The nanobody in this work covered a patch formed by two helical stretches, the strand between them and a nearby loop on an ABM domain-containing protein from Nitrosocosmicus. That surface mixes hydrophobic side chains with polar and charged ones. Every structure and outcome described here was computed by a predictive model, and none has been tested experimentally.

Target sequence: MSENIHVRAEFLIKEDNVEQFKKLIREMSRAVEVNEPTTLVYQAYFNTDGTKCMVPETYVDSKAVISHNESDASKMILPKIFNIAKLNTLDVYGNPNNELKKLLVGFNSQIFNLYTGFSRKGE

Starting nanobody: QVQLQESGGGLVQAGGSLRLSCAVSGITLAFFPIYWYRQAPGKQRELVAIIFFADSKYYADSAKGRFTISRDNTKNTVYLQMDNLKPEDTAVYYCNAYGRGNDYWGQGTQVTVSS

Folding the sequences together gives this model.
């Protein structure tokens, strides 16, 4: 049974903040890649004018999500991101444990439990 | 219907304190981040503070060390405690709830800080 947790965050960014947001999310992605081996995917995707950003994330399990939320990168960089962008949604796919569910309440997250499917790792 | 109502503004001398309230109805406060913004005459609206889930908080540089955001979910109300006020804090202060494509604003409360 997969313990993986997938997160989908959507940010809305005012036009004059787009370049700064790109700099911050790149900084976040690099910090997570270097320091957080239990975060398997952390990617940022922009619409055409850069005013919407989707951030798909994959964690090995619920503890990894909580560790990322408490990380130095999150403590230092997320406040700067929230200063220039609004978090529209943060939704979760998988089977979060009770500790993670409590965390997700504050984001008004929808939780979608795993029913079926597979993940194919790069060969 | 969703309503946000600010209160607690007024006239205060520099160095003084005010506590703003944002009373929320029509949504469950615990499920939305709440933002405080301010807008001085002739300036763009700027972020002051945010309160997130489990009382995670963010402050703009202008507010750090002087302002404290908090919430009382039993009263569905968010507070902004403003200490050591300066004339440059003079503005209309707005609370805002945003999420899932919904952007709710209060009418604002005036804060005036005299020298």
């Amino acid at each position: 049974m997969s313990e993986n947790i997938h997160v989908r965050a959507e940010f809305l960014i005012k036009e004059d903040n787009v370049e700064q947001f790109k700099k911050l999310i790149r900084e976040m992605s690099r910090a997570v890649e270097v320091n957080e081996p239990t975060t398997l995917v952390y990617q940022a995707y922009f619409n055409t004018d850069g005013t919407k950003c989707m951030v798909p994330e994959t964690y090995v399990d619920s503890k990894a999500v909580i560790s990322h939320n408490e990380s130095d990168a999150s403590k230092m960089i997320l406040p700067k991101i929230f200063n220039i962008a609004k978090l529209n949604t943060l939704d979760v796919y998988g089977n979060p444990n009770n500790e993670l569910k409590k965390l997700l309440v504050g984001f008004n997250s929808q939780i979608f439990n795993l029913y079926t499917g597979f993940s194919r790792k790069g060969e | 219907q969703v309503q946000l109502q600010e209160s607690g503004g007024g006239l205060v001398q520099a160095g003084g304190s005010l506590r703003l309230s944002c009373a929320v109805s029509g949504i469950t406060l615990a499920f939305f981040p709440i933002y405080w913004y301010r807008q001085a005459p002739g300036k763009q609206r700027e972020l002051v503070a945010i309160i997130f889930f489990a009382d995670s908080k963010y402050y703009a540089d202008s507010a750090k060390g002087r302002f404290t955001i908090s919430r009382d979910n039993t009263k569905n109300t968010v507070y902004l405690q403003m200490d050591n006020l300066k004339p440059e804090d003079t503005a209309v202060y707005y609370c805002n709830a945003y999420g899932r494509g919904n952007d709710y604003w209060g009418q604002g409360t005036q804060v005036t800080v005299s020298s």

Numbering runs sequentially along each chain and follows no antibody scheme. At the start, the binder's CDR2 lay against the target's helices, including Phe82, Leu103 and Phe107, while CDR3 met the strand around the target's Lys86 and Asn88. Each design was built from the incumbent, the best sequence up to that point, and compared with it. All substitutions were in the binder.

## Design 1: F31R and S56L

Phe31 in CDR1 rested on the target's Val105, and Ser56 in CDR2 had no lasting contact. With both replaced, the design was predicted to bind better and became the incumbent. Arg31 hydrogen-bonded to the target's Asn108, including backbone to backbone, while Leu56 grazed Asn69 and Phe107. A polar side chain plausibly suited that polar loop, but neither substitution was tested alone.

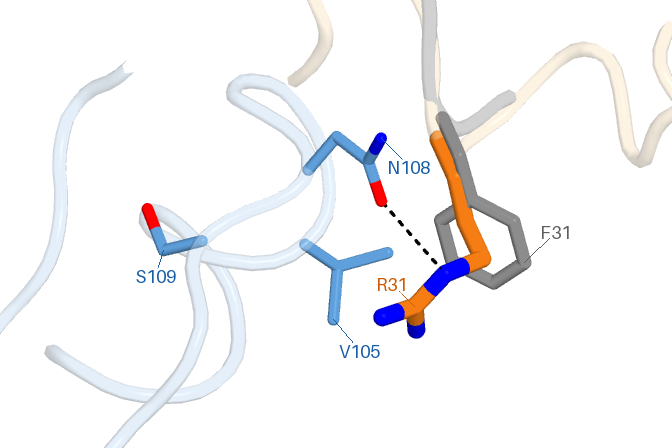
F31R near the target's Val105, Asn108 and Ser109, with the old side chain gray, the new one orange and target residues blue. Throughout, dashed lines are the polar contacts of just the one model drawn; only those that persist from model to model count as bonds in the text.

## Design 2: F52I

The ring of Phe52 in CDR2 lay against the target's Phe82 and Phe107. The prediction was essentially unchanged, and the incumbent stayed. Ile52 kept Phe82 but no longer reached Phe107, suggesting that a smaller hydrophobic side chain could stand in for the ring.

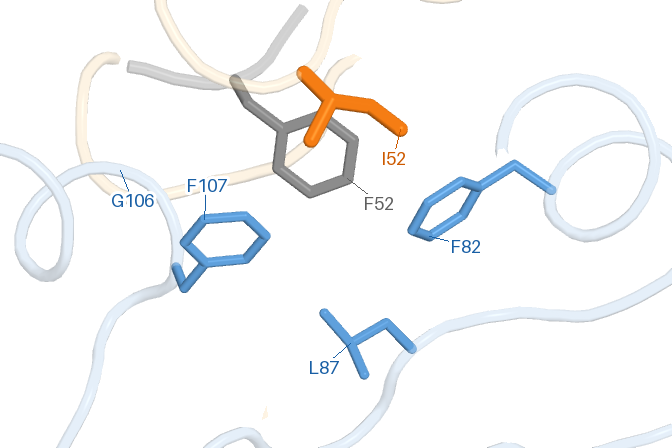
F52I beside the target's Phe82, Leu87, Gly106 and Phe107.

## Design 3: Y98T and R100H

In CDR3, Tyr98 packed against the target's Leu12, Lys86, Leu87 and Asn88. Arg100 bonded to Asn88 and the Asn108 backbone, touched Thr89 and Gln110, and formed a salt bridge with Asp91. The pair produced a large predicted loss and was dropped. No reliable complex emerged. Removing both a broad ring and a long cation probably weakened the hold on the strand.

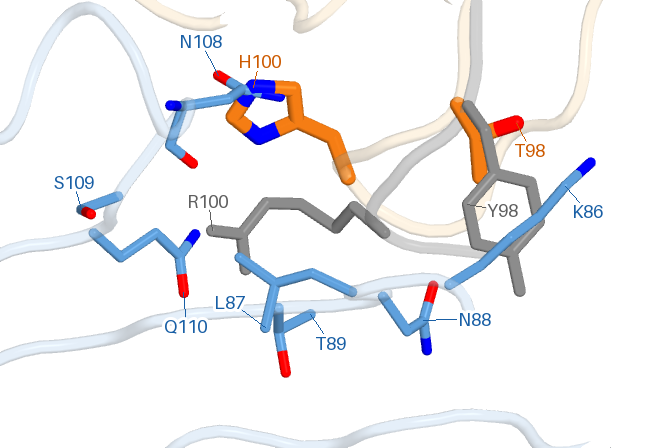
Y98T and R100H laid onto the earlier pose, near the target's Lys86 to Thr89 and Asn108 to Gln110.

## Design 4: P33W

Pro33 in CDR1 only brushed the target's Gly106. Tryptophan here came out far behind in the prediction and was not kept. The model could not place the binder with confidence, perhaps because the indole was too bulky for the space.

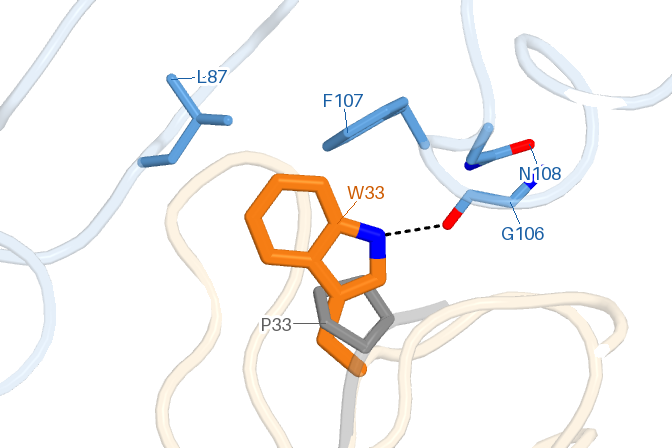
P33W near the target's Leu87, Gly106, Phe107 and Asn108.

## Design 5: Y98Q

This substitution changed only Tyr98, which lay across the target's Leu12 and Lys86 to Asn88. The predicted effect was strongly negative, so tyrosine stayed. The binding geometry became uncertain. Glutamine can still hydrogen-bond, which points to the flat aromatic surface as the likely missing feature.

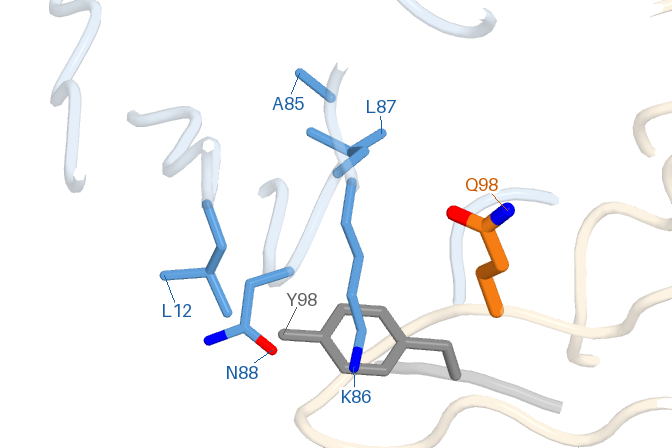
Y98Q beside the target's Leu12 and Ala85 to Asn88.

## Design 6: R100S

Arg100 linked CDR3 to the target's Asn88, Thr89, Asp91, Asn108 and Gln110. With serine in its place, the design was predicted to bind worse and was set aside. Ser100 barely reached Asn88, the salt bridge disappeared, and the binder's Gly101 lost its backbone bond to Asn88. New contacts from the binder's Leu47, Leu56 and Tyr58 apparently did not compensate.

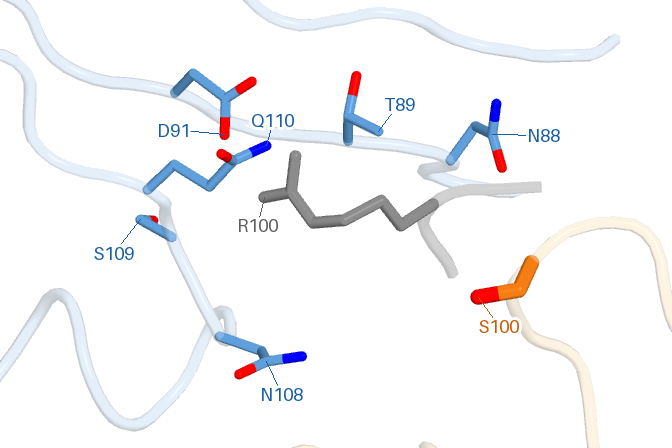
R100S near the target's Asn88, Thr89, Asp91 and Asn108 to Gln110.

## Design 7: N96F and G99L

Asn96 in CDR3 hydrogen-bonded to the target's Lys86, and Gly99 lightly touched Leu87 and Asn88. This design fell far behind in the prediction, with no trustworthy pose, and was discarded. Phenylalanine could not have kept the bond to lysine, and leucine might have crowded the strand, but their effects were not separated.

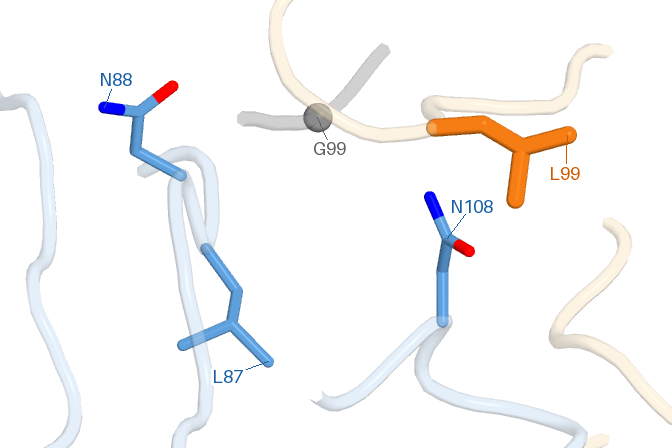
G99L near the target's Leu87, Asn88 and Asn108.

## Design 8: P33Q

Pro33, with its faint contact to the target's Gly106, was changed to glutamine. The result was a predicted gain and a new incumbent. Gln33 hydrogen-bonded to the backbone of the target's Leu87. Elsewhere, the binder's Ala54 and Leu56 gained packing on Val105 and Gly106, while Tyr37, Phe52 and Tyr98 each gave up some. A slender amide probably reached a backbone group that proline could not use, without tryptophan's bulk.

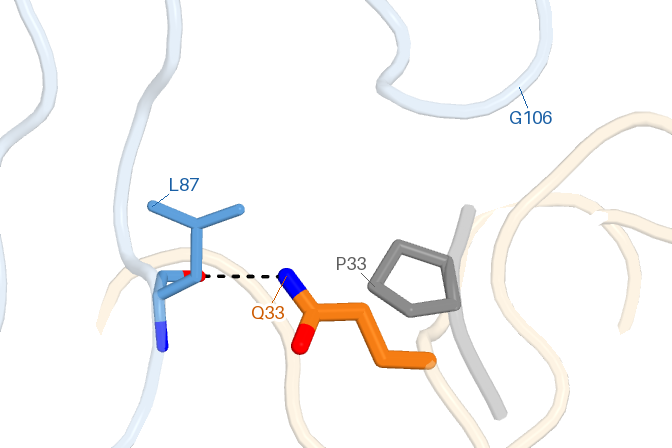
P33Q beside the target's Leu87 and Gly106.

## Design 9: L56R and R100Y

In this incumbent, Leu56 packed on the target's Gly106 and Phe107, while Arg100 only skimmed Asn88 and Thr89. Predicted binding was much worse, and neither substitution was kept. Arg56 lay against Leu103 and Phe107, Tyr100 grazed Asn108, and the binder's Tyr58 lost a hydrogen bond to Asn69. A charge on the hydrophobic patch may have been costly, as may the loss of Arg100, though the contacts hardly explain so large a drop.

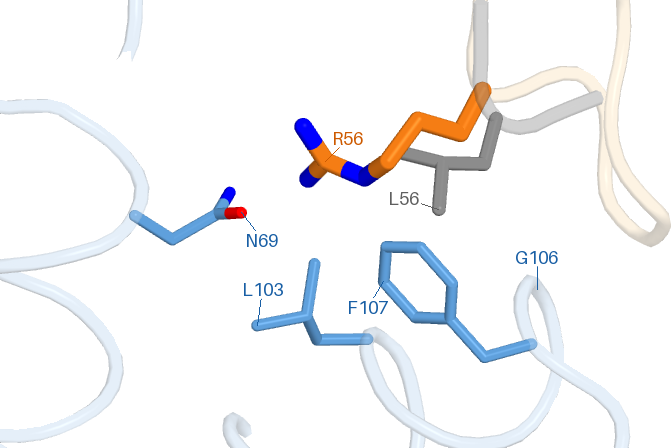
L56R near the target's Asn69, Leu103, Gly106 and Phe107.

## Design 10: Y59L and Y98R

Tyr59 in CDR2 was marginally in contact with the target's Pro79, and Tyr98 packed on Lys86 and hydrogen-bonded to Asn88. The prediction showed a heavy loss, leaving the incumbent in place. No dependable pose was found. Arginine would have put a positive charge beside Lys86, and the earlier results made position 98 the likelier cause, although Y59L may have contributed.

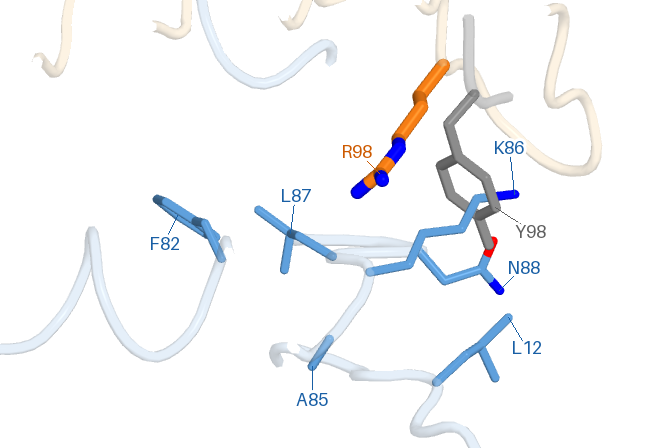
Y98R near the target's Leu12, Phe82 and Ala85 to Asn88.

## Design 11: F52I and G99R

Phe52 now touched the target's Phe82 and Leu87, and Gly99 had no stable partner. This combination came out ahead in the prediction and was carried forward. Ile52 retained Phe82, and Arg99 packed against Asn108. The binder's Gln33 gained Phe107, while its Phe53 gained Leu90 and left Gly106. The earlier neutral result for F52I hints that Arg99 helped, but that test preceded Gln33, so the credit remained uncertain.

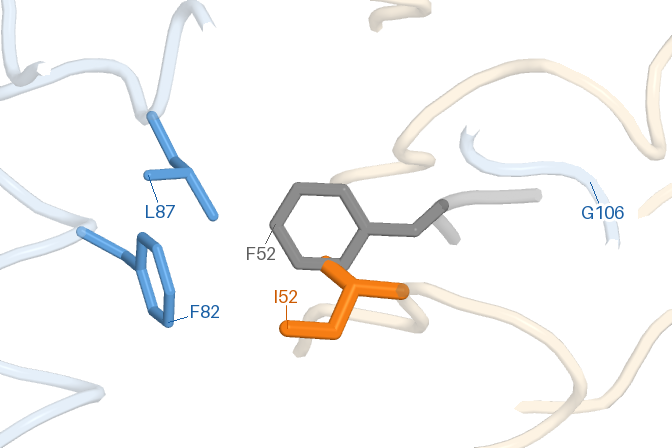
F52I beside the target's Phe82, Leu87 and Gly106.

## Design 12: F53S

Phe53 in CDR2 sat among the target's Leu90, Leu103, Leu104 and Phe107. The predicted effect of serine was positive, and this design took over as incumbent. Ser53 touched Leu103 and hydrogen-bonded to its backbone. The binder's Ile52 shifted from Phe82 to Gly106 and Phe107, and Leu56 gained Leu103, while Ala54 lost it. Removing the ring may have let the loop settle more comfortably, with its neighbors supplying the hydrophobic contact.

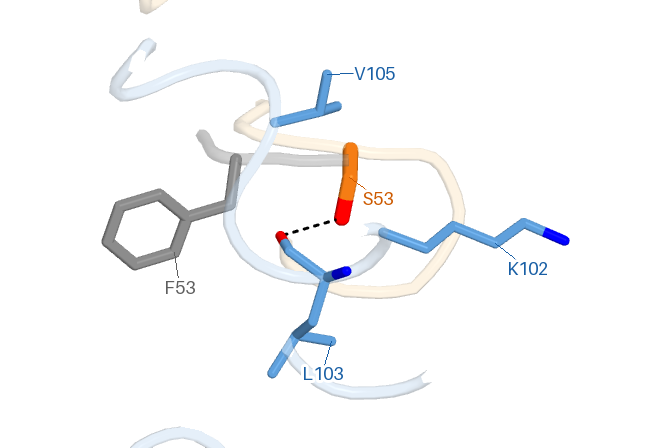
F53S with the old binder laid onto the new pose, near the target's Lys102, Leu103 and Val105.

## Design 13: S53E and Y58H

Ser53 bonded to the backbone of the target's Leu103. Tyr58, also in CDR2, bonded to the Asn69 backbone and packed on Ser74, Lys75, Leu78, Pro79 and Phe82. The design was predicted to bind far worse and was dropped. Its placement was unresolved. Glutamate lacks serine's hydrogen-bond donor and histidine lacks tyrosine's reach, so either could have been responsible.

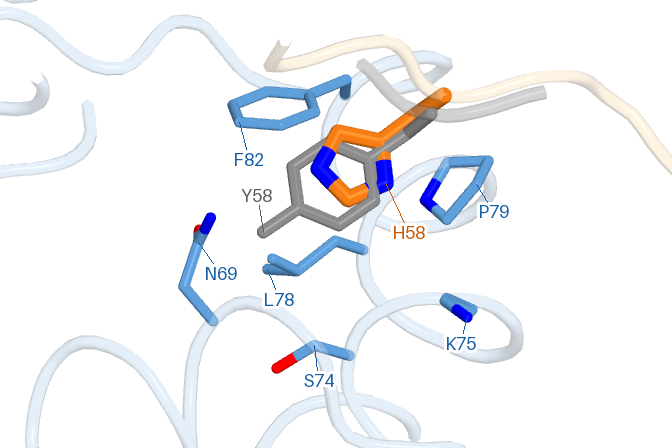
Y58H near the target's Asn69, Ser74, Lys75, Leu78, Pro79 and Phe82.

## Design 14: D55K and G101D

Asp55 in CDR2 just touched the target's Glu70 and Leu103, and Gly101 in CDR3 made a backbone hydrogen bond to Asn88. The design finished about level in the prediction, so the incumbent stood. Lys55 formed no salt bridge with Glu70, only a glancing contact, and Asp101 lost the bond to Asn88. Both positions may be tolerant, or small effects may have canceled.

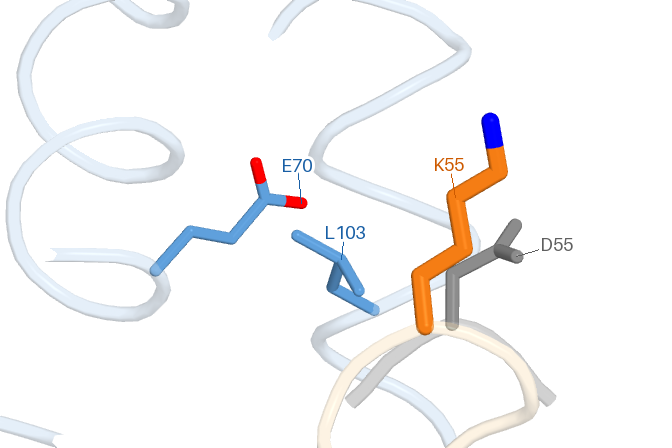
D55K near the target's Glu70 and Leu103.

## Design 15: I52S and L56P

Ile52 packed on the target's Leu104, Gly106 and Phe107 and shared a backbone hydrogen bond with Gly106. Leu56 lay against Asn69 and Leu103. A steep predicted loss ruled out this pair, and the model settled on no credible pose. The substitutions probably stripped too much hydrophobic surface from CDR2, and proline may also have distorted the loop.

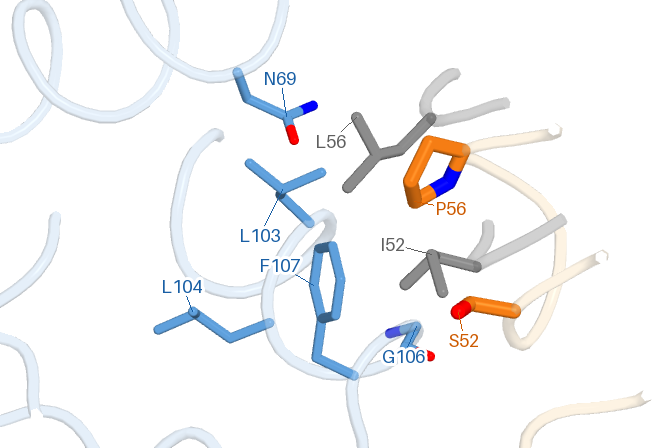
I52S and L56P near the target's Asn69, Leu103, Leu104, Gly106 and Phe107.

## Design 16: Y35K and Y58W

Tyr35 in CDR1 rested on the target's Phe82, and Tyr58 stretched from the Asn69 backbone across the helix to Phe82. The predicted effect was severely negative, and both tyrosines stayed. No confident complex was obtained. Lysine would have brought charge to an aromatic contact, and tryptophan would have added bulk without a hydroxyl, but neither was tested separately.

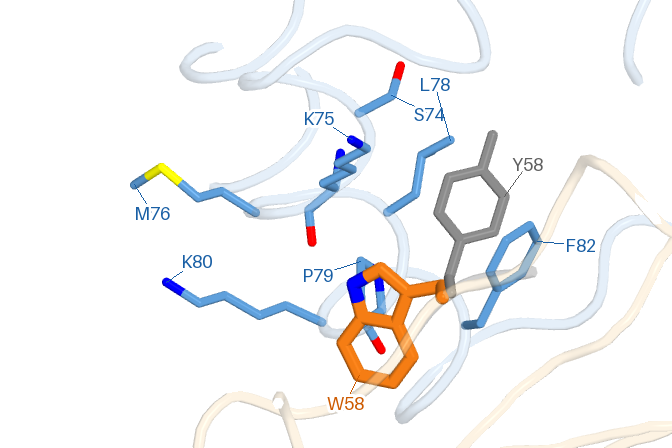
Y58W laid onto the earlier pose, near the target's Ser74 to Met76, Leu78 to Lys80 and Phe82.

## Design 17: A30V

Ala30 in CDR1 made slight contact with the target's Val105 and Gly106. Valine left predicted binding about the same and was not adopted. It touched the same residues just as lightly, suggesting that this position lay at the rim of the interface.

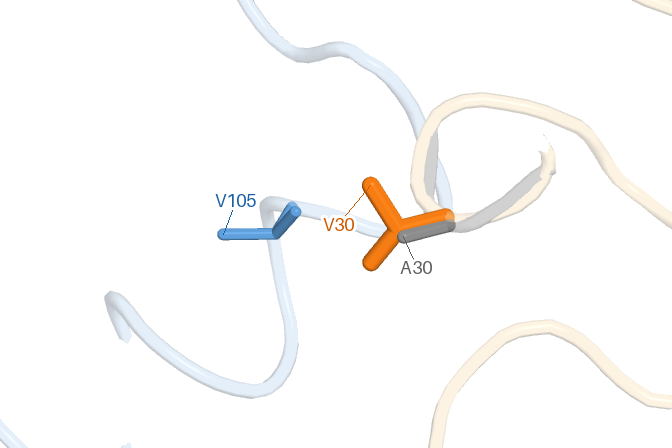
A30V beside the target's Val105.

## The final design and the target's preferences

The best overall was design 12, carrying F31R, P33Q, F52I, F53S, S56L and G99R. It was predicted to bind far better than the starting nanobody, with a confidently modelled interface.

Final nanobody: QVQLQESGGGLVQAGGSLRLSCAVSGITLARFQIYWYRQAPGKQRELVAIIISADLKYYADSAKGRFTISRDNTKNTVYLQMDNLKPEDTAVYYCNAYRRGNDYWGQGTQVTVSS

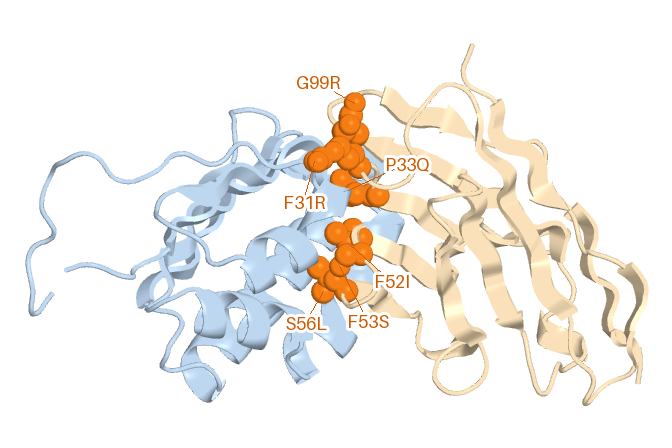
The final complex, with the target pale blue, the binder pale orange and side chains that differ from the start as orange spheres.

Along the target's strand, the predictions favored keeping the binder's Tyr98 against Lys86 and Asn88, and Arg100 bonded to Asn88 and paired with Asp91. Each lost ground when replaced alone. The binder's Tyr37 and Asn96 supplied hydrogen bonds to Lys86, and Arg31 and Arg99 met the target's Asn108, although their individual value was not established.

On the helices, the predictions favored hydrophobic cover, with the binder's Tyr35, Ile50 and Tyr58 on Phe82, and Ile52 and Leu56 around Leu103 to Phe107. The evidence for needing these came only from contacts and paired substitutions. The clearest predicted gains came from polar side chains that reached the target's backbone: a slender glutamine at binder position 33 for Leu87, and a small serine at 53 for Leu103.

The predictions argued against tryptophan at 33, loss of the ring at 98 and shortening Arg100. Less directly, they disfavored charge or proline at 56, serine at 52, glutamate at 53 and replacing Tyr35, Tyr58 or Asn96. The substitutions tried at 30, 55 and 101 offered no predicted advantage.